Designing a minibinder against an HPt domain-containing protein

The binder covered a mostly helical surface of its target, an HPt domain-containing protein, where nonpolar and small polar side chains lay beside an acidic rim. The structures were computed, and every effect on binding described here came from calculation rather than experiment.

Target sequence: MINFEVLNTYMDNDVDIIFAVFSTYMEDYEDGLERINQLNQDQNWPELFLLSHSLKGILSSFGEESAVSALNNIEEHTRDNIAPDSGDLAIVNKELVTINQQITDYLSNMD

Starting binder, 76 residues: SEEEEEEEEEEREEEEEEDEEEDPTNFLLAFLMRIFRKIERRLEKREDKGGSNVEDVDRLKSLIERLQKLIERLMQ

The predicted pose of the binder on its target:
Amino acid sequence: MINFEVLNTYMDNDVDIIFAVFSTYMEDYEDGLERINQLNQDQNWPELFLLSHSLKGILSSFGEESAVSALNNIEEHTRDNIAPDSGDLAIVNKELVTINQQITDYLSNMD
Amino acid sequence: SEEEEEEEEEEREEEEEEDEEEDPTNFLLAFLMRIFRKIERRLEKREDKGGSNVEDVDRLKSLIERLQKLIERLMQ
Repeated sequence: MINFEVLNTYMDNDVDIIFAVFSTYMEDYEDGLERINQLNQDQNWPELFLLSHSLKGILSSFGEESAVSALNNIEEHTRDNIAPDSGDLAIVNKELVTINQQITDYLSNMD
Repeated sequence: SEEEEEEEEEEREEEEEEDEEEDPTNFLLAFLMRIFRKIERRLEKREDKGGSNVEDVDRLKSLIERLQKLIERLMQ
């Protein structure tokens, strides 16, 4: 779940900057959950590592902790070409849906 | 198709720089730099056409300035 207090601290409480960041996140990562699940099914550990690493980084700047922790575990496994734990995948699947909803609600309320 | 290839090359170069950084602030900085470049291109396109709404151009200029200041602070 996004921590808006942390997010606002990073973004100087600038709603226009936050809007741009969230819009770009949706352009790049709206389908991130689908991509994670497909890469795991394909056993494409190098690409799953890269995606998990990128998502962990940007979500950390949103103050998010639950998905970030699970993504860190996925990243550690896939770095060594080991399949992620099903528990970490379940957390990411749940939390990315919540995160996408929070961002969608934010973008809709600015209009 | 050639436009898509050009964009992929630019993203690949930026991703290589990001791969060397592990601090969340550095990920945010790289992300903000990409946004800055996108808004800058959007502003140049509107100024080149000459028919753009003055308020829209001023809003983009203000946003670019505030984004640049934020990027500079995060780099400190």

On the binder's first helix, F27, L28, F31 and I35 lay against this surface, while R34 and K38 reached the rim. The second helix added L63, L67, L70, R66 and R73. Each mutant was made from the best design so far, called the reference, and compared with it. All replacements were in the binder.

F31L/R34H/L70R was predicted to weaken binding. In the reference, F31 sat among target V21, T24, Y25 and I58, R34 paired with target D28, and L70 covered target M11 and I17. The mutant could not be placed reliably, so lost packing, a lost salt bridge and a poorly accommodated charge were all possible causes.

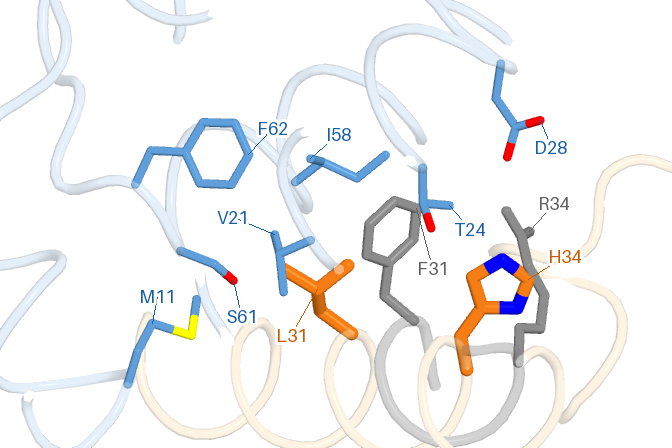
F31L/R34H near target V21, D28 and I58, with old side chains gray, new ones orange and target residues blue. Throughout, dashed lines are the polar contacts of just the one model drawn; the text follows the consensus of the predictions, so the two can differ.

With I35Y/K38E, the modelled interface deteriorated, and the binder's position became uncertain. Tyrosine may have crowded target A20, V21 and T24, where I35 had rested, while glutamate may have repelled target E27, the former partner of K38.

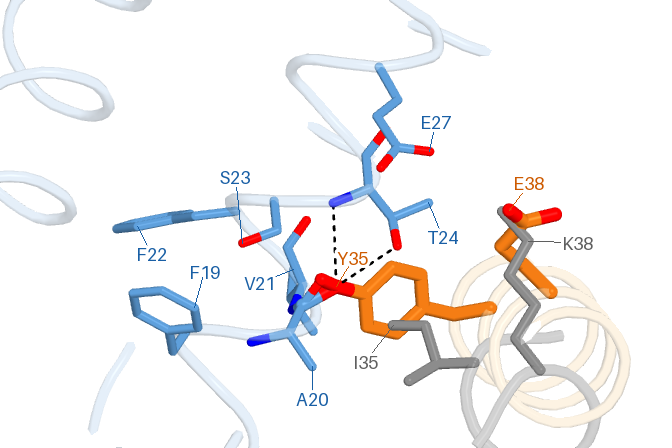
I35Y/K38E beside target A20, V21, T24 and E27.

L28K/F31L was predicted to weaken binding greatly. L28 had touched target Y10, M11 and S61. Burying a charge there while reshaping neighbouring F31 could have been costly, but there was no dependable structure to confirm it.

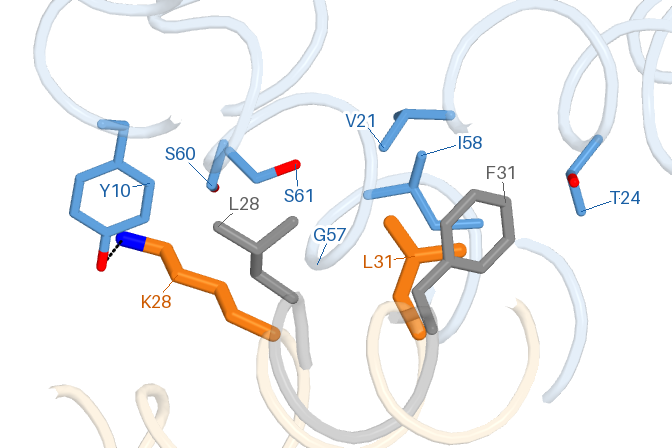
L28K/F31L near target Y10, V21, I58 and S61.

The modelled interface deteriorated sharply with K38Y/R66K. K38 had formed a salt bridge with target E27, and R66 with target D14 and D16. Tyrosine lacks the charge, and lysine spans two carboxylates less readily than arginine, though the uncertain placement left both explanations tentative.

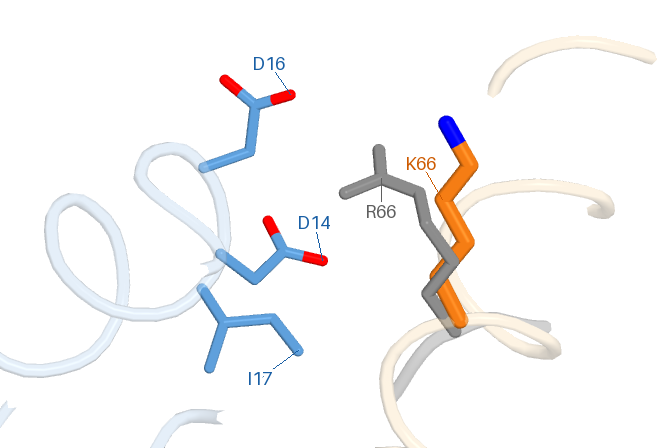
R66K overlaid on the reference pose, by target D14, D16 and I17.

K45R left predicted binding about the same. Neither side chain made lasting contact with the target, and the reference kept its lysine.

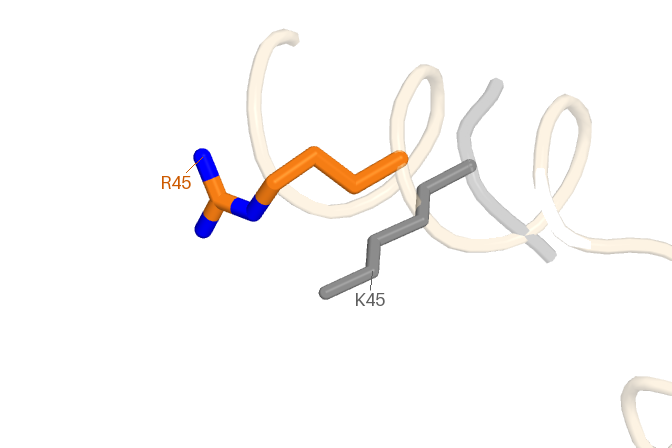
K45R, with no target residue close enough to draw.

F31T made little difference to the modelled interface and was not retained. Threonine still reached target I58 but gave up target V21, T24 and Y25. The contacts did not explain this tolerance, which suggested that the ring was dispensable in this background.

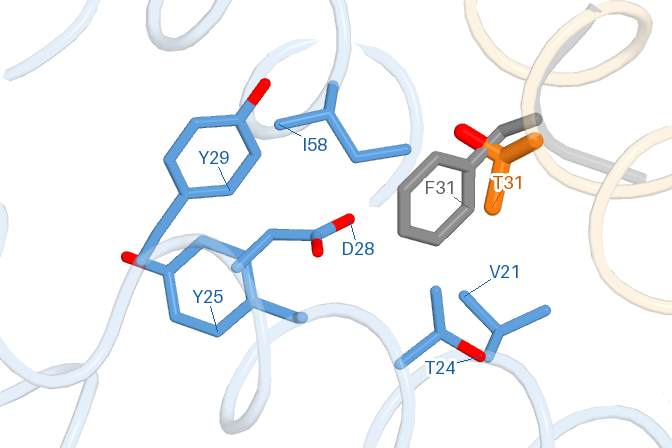
F31T among target V21, T24, Y25 and I58.

L28A/R66P was predicted to weaken binding, and no trustworthy arrangement emerged. Alanine offered less surface for target Y10 and M11. Proline could not pair with target D14 and D16, and may also have distorted the second helix.

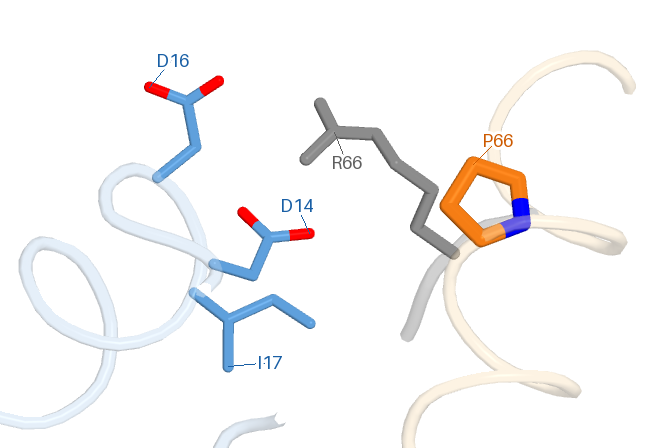
R66P overlaid on the reference pose, near target D14, D16 and I17.

With I35V/L70V, the modelled interface improved, and this mutant became the reference. V35 kept the contacts with target A20, V21 and T24, while position 70 moved from target M11 and I17 to target D12. Binder K38 also came to rest against target T24. The smaller side chains may have let the helices settle more comfortably, but neither replacement was tested alone.

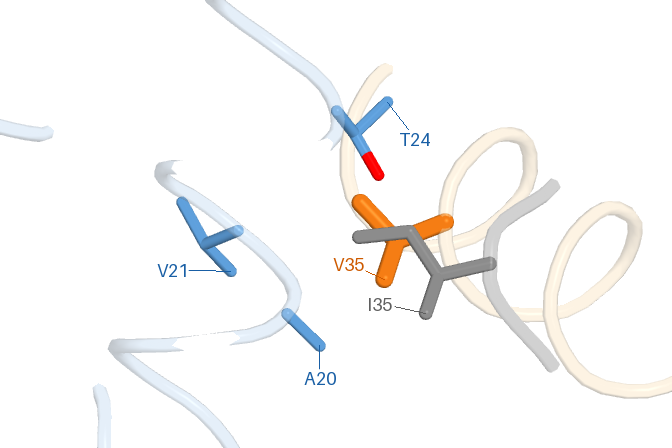
I35V facing target A20, V21 and T24.

E14K/L32Y/R73Y was predicted to weaken binding. Position 14 stayed out of contact. Where L32 had touched target M11, Y32 met target V21 and hydrogen-bonded to target S61, while Y73 lost the salt bridge to target D12. The binder shifted: R34 and R42 gained salt bridges to target E27 and D16, respectively, but R66 lost its bridge to that aspartate and L67 left target I17. The new contacts apparently did not repay the losses.

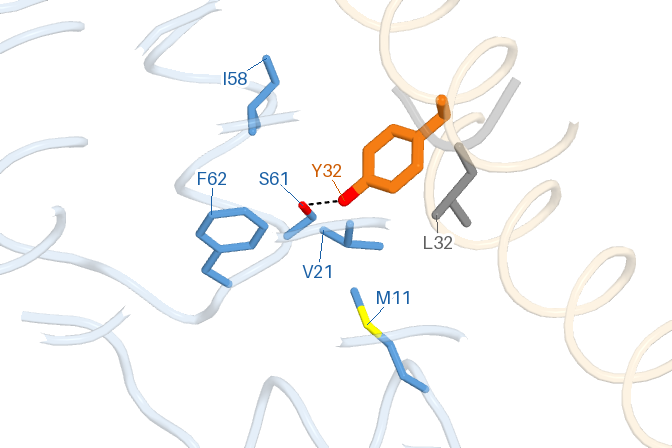
L32Y near target M11, V21 and S61.

The modelled interface deteriorated with L28Q/F31L/I39R. Q28 kept leucine's contacts and added a hydrogen bond to target Y10. R39 hydrogen-bonded to the backbone of target A20, which I39 had only grazed. L31 held target V21 but exchanged target T24, Y25 and I58 for F62. Polar groups must shed water to form such bonds, which may have cancelled their benefit.

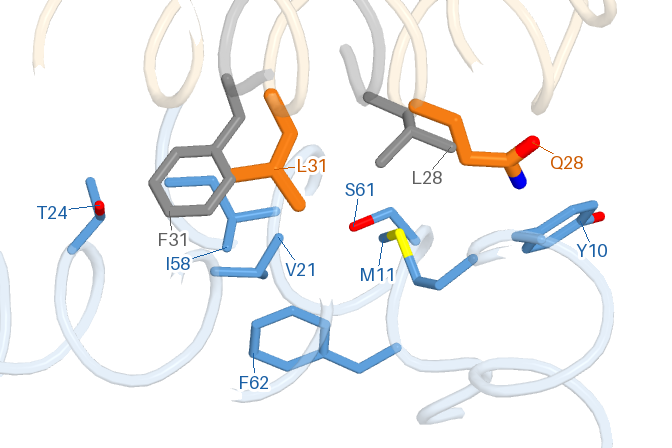
L28Q/F31L beside target Y10, V21, S61 and F62.

R66K/V70I was predicted to weaken binding severely, and the complex could not be modelled with confidence. R66 had bridged target D14 and D16, and V70 had touched target D12. This second large loss involving R66K suggested a need for arginine's broad guanidinium group, although another replacement accompanied it both times.

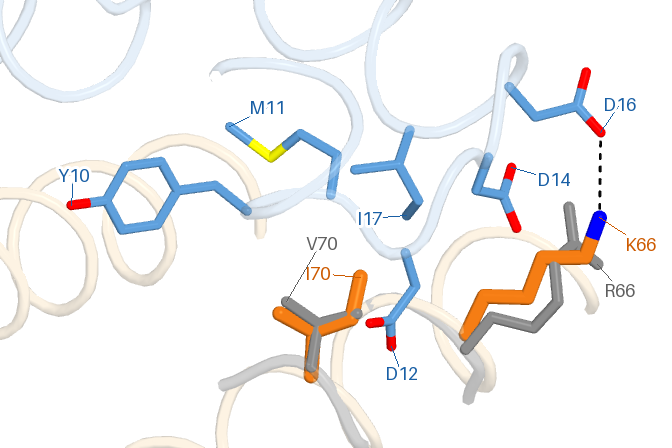
R66K/V70I near target D12, D14 and D16.

After E17D/L28E/R34K, the modelled interface was essentially unchanged, and the reference stood. Position 17 had no stable contact before or after. E28 hydrogen-bonded to target Y10, where leucine had packed, and lay against target G57 and S61. K34 preserved the salt bridge to target D28, suggesting that either positive side chain could serve there.

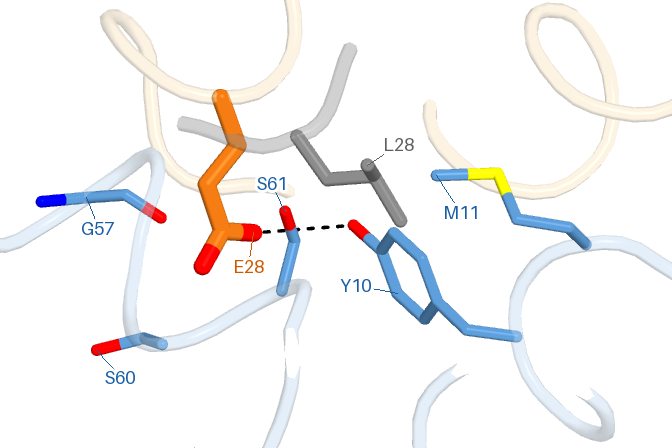
L28E beside target Y10, G57 and S61.

P24N/F27M/A30K was predicted to strengthen binding, and all three replacements entered the reference. P24 had only brushed target S60, whereas N24 sat against target G57. Position 27 kept target H53 and traded target G57 for S54, and position 30 remained out of contact. A flexible methionine, or removal of proline from the helix, may have eased the fit, but their contributions could not be separated.

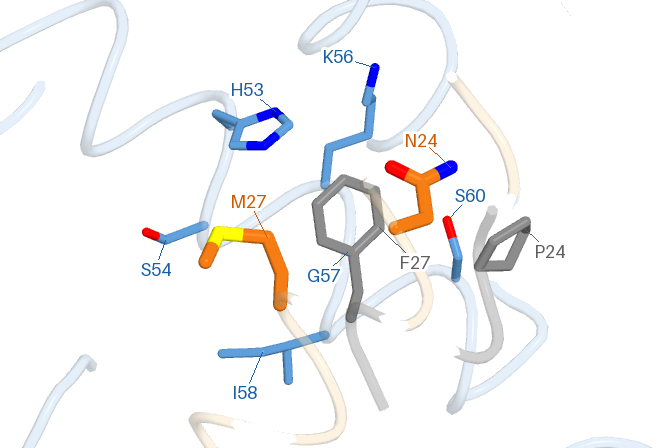
P24N/F27M near target H53, S54, G57 and S60.

With N24H/F31W, the modelled interface deteriorated markedly. H24 left target G57 and scarcely reached target S60. W31 kept the ring's contacts with target T24, Y25, Y29 and I58 and added target V21. Meanwhile, binder M27 slipped from target H53 and S54 to G57, and binder L74 lost target Y10. The bulkier pair may have disturbed packing elsewhere.

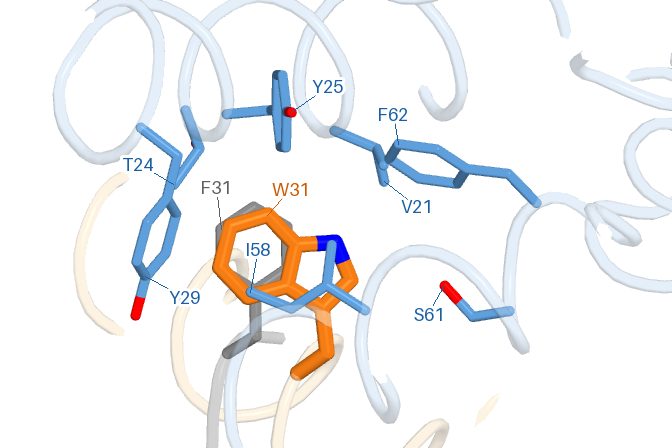
F31W among target V21, T24, Y25, Y29 and I58.

M27V improved the modelled interface and was carried into the reference. Valine kept methionine's contacts with target H53 and S54 and added target G57. Because it was made alone, this replacement could be credited with the gain. A compact side chain probably suited the shallow surface around that glycine.

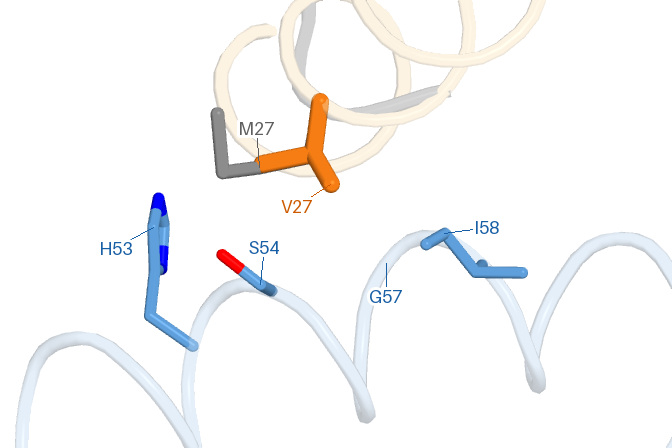
M27V against target H53, S54 and G57.

E20A/F31N was predicted to weaken binding substantially. Alanine removed a salt bridge to target K56. N31 kept target I58 and hydrogen-bonded to target S61 but lost target T24, Y25 and Y29, and binder V27 came away from target H53 and S54. Since threonine had been tolerated at position 31 earlier, the missing ring could not simply take the blame.

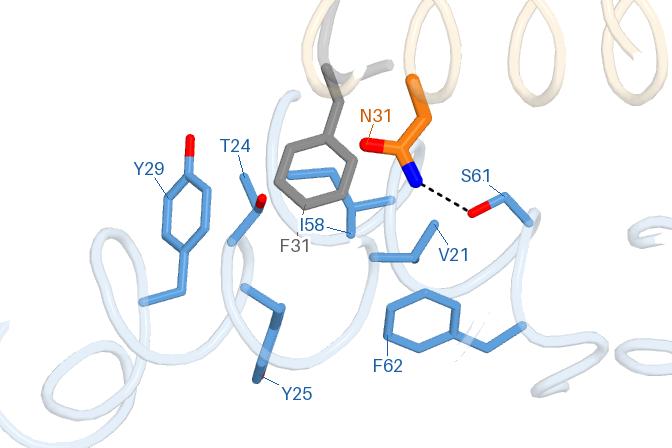
F31N near target Y25, Y29, I58 and S61.

The best design overall carried P24N/F27V/A30K/I35V/L70V and was predicted to bind far more strongly than the starting binder.

Final sequence: SEEEEEEEEEEREEEEEEDEEEDNTNVLLKFLMRVFRKIERRLEKREDKGGSNVEDVDRLKSLIERLQKVIERLMQ

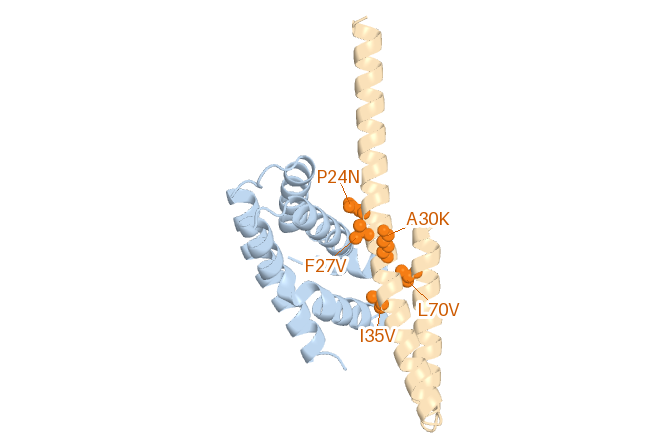
The final complex, with the target pale blue, the binder pale orange and side chains changed from the start as orange spheres.

Against this target, the predictions favor modestly sized side chains flanked by complementary charges. The clearest preference is for binder V27 against target H53, S54 and G57. Binder N24, V35 and V70 are also favored, though each arrived with other replacements. L28 near target Y10 and F31 near target Y25 and I58 fill the centre, with some latitude: threonine was tolerated at 31, and glutamate at 28 in combination.

Around that centre, the predictions favor keeping binder R34, K38, R66 and R73 opposite target D28, E27, D14/D16 and D12, respectively, and binder E20 opposite target K56. They argue against removing or reversing those charges, using lysine or proline at 66, and putting bulky aromatics such as tryptophan at 31 or tyrosine at 32 or 35, although each of these cautions rests on mutants with several replacements.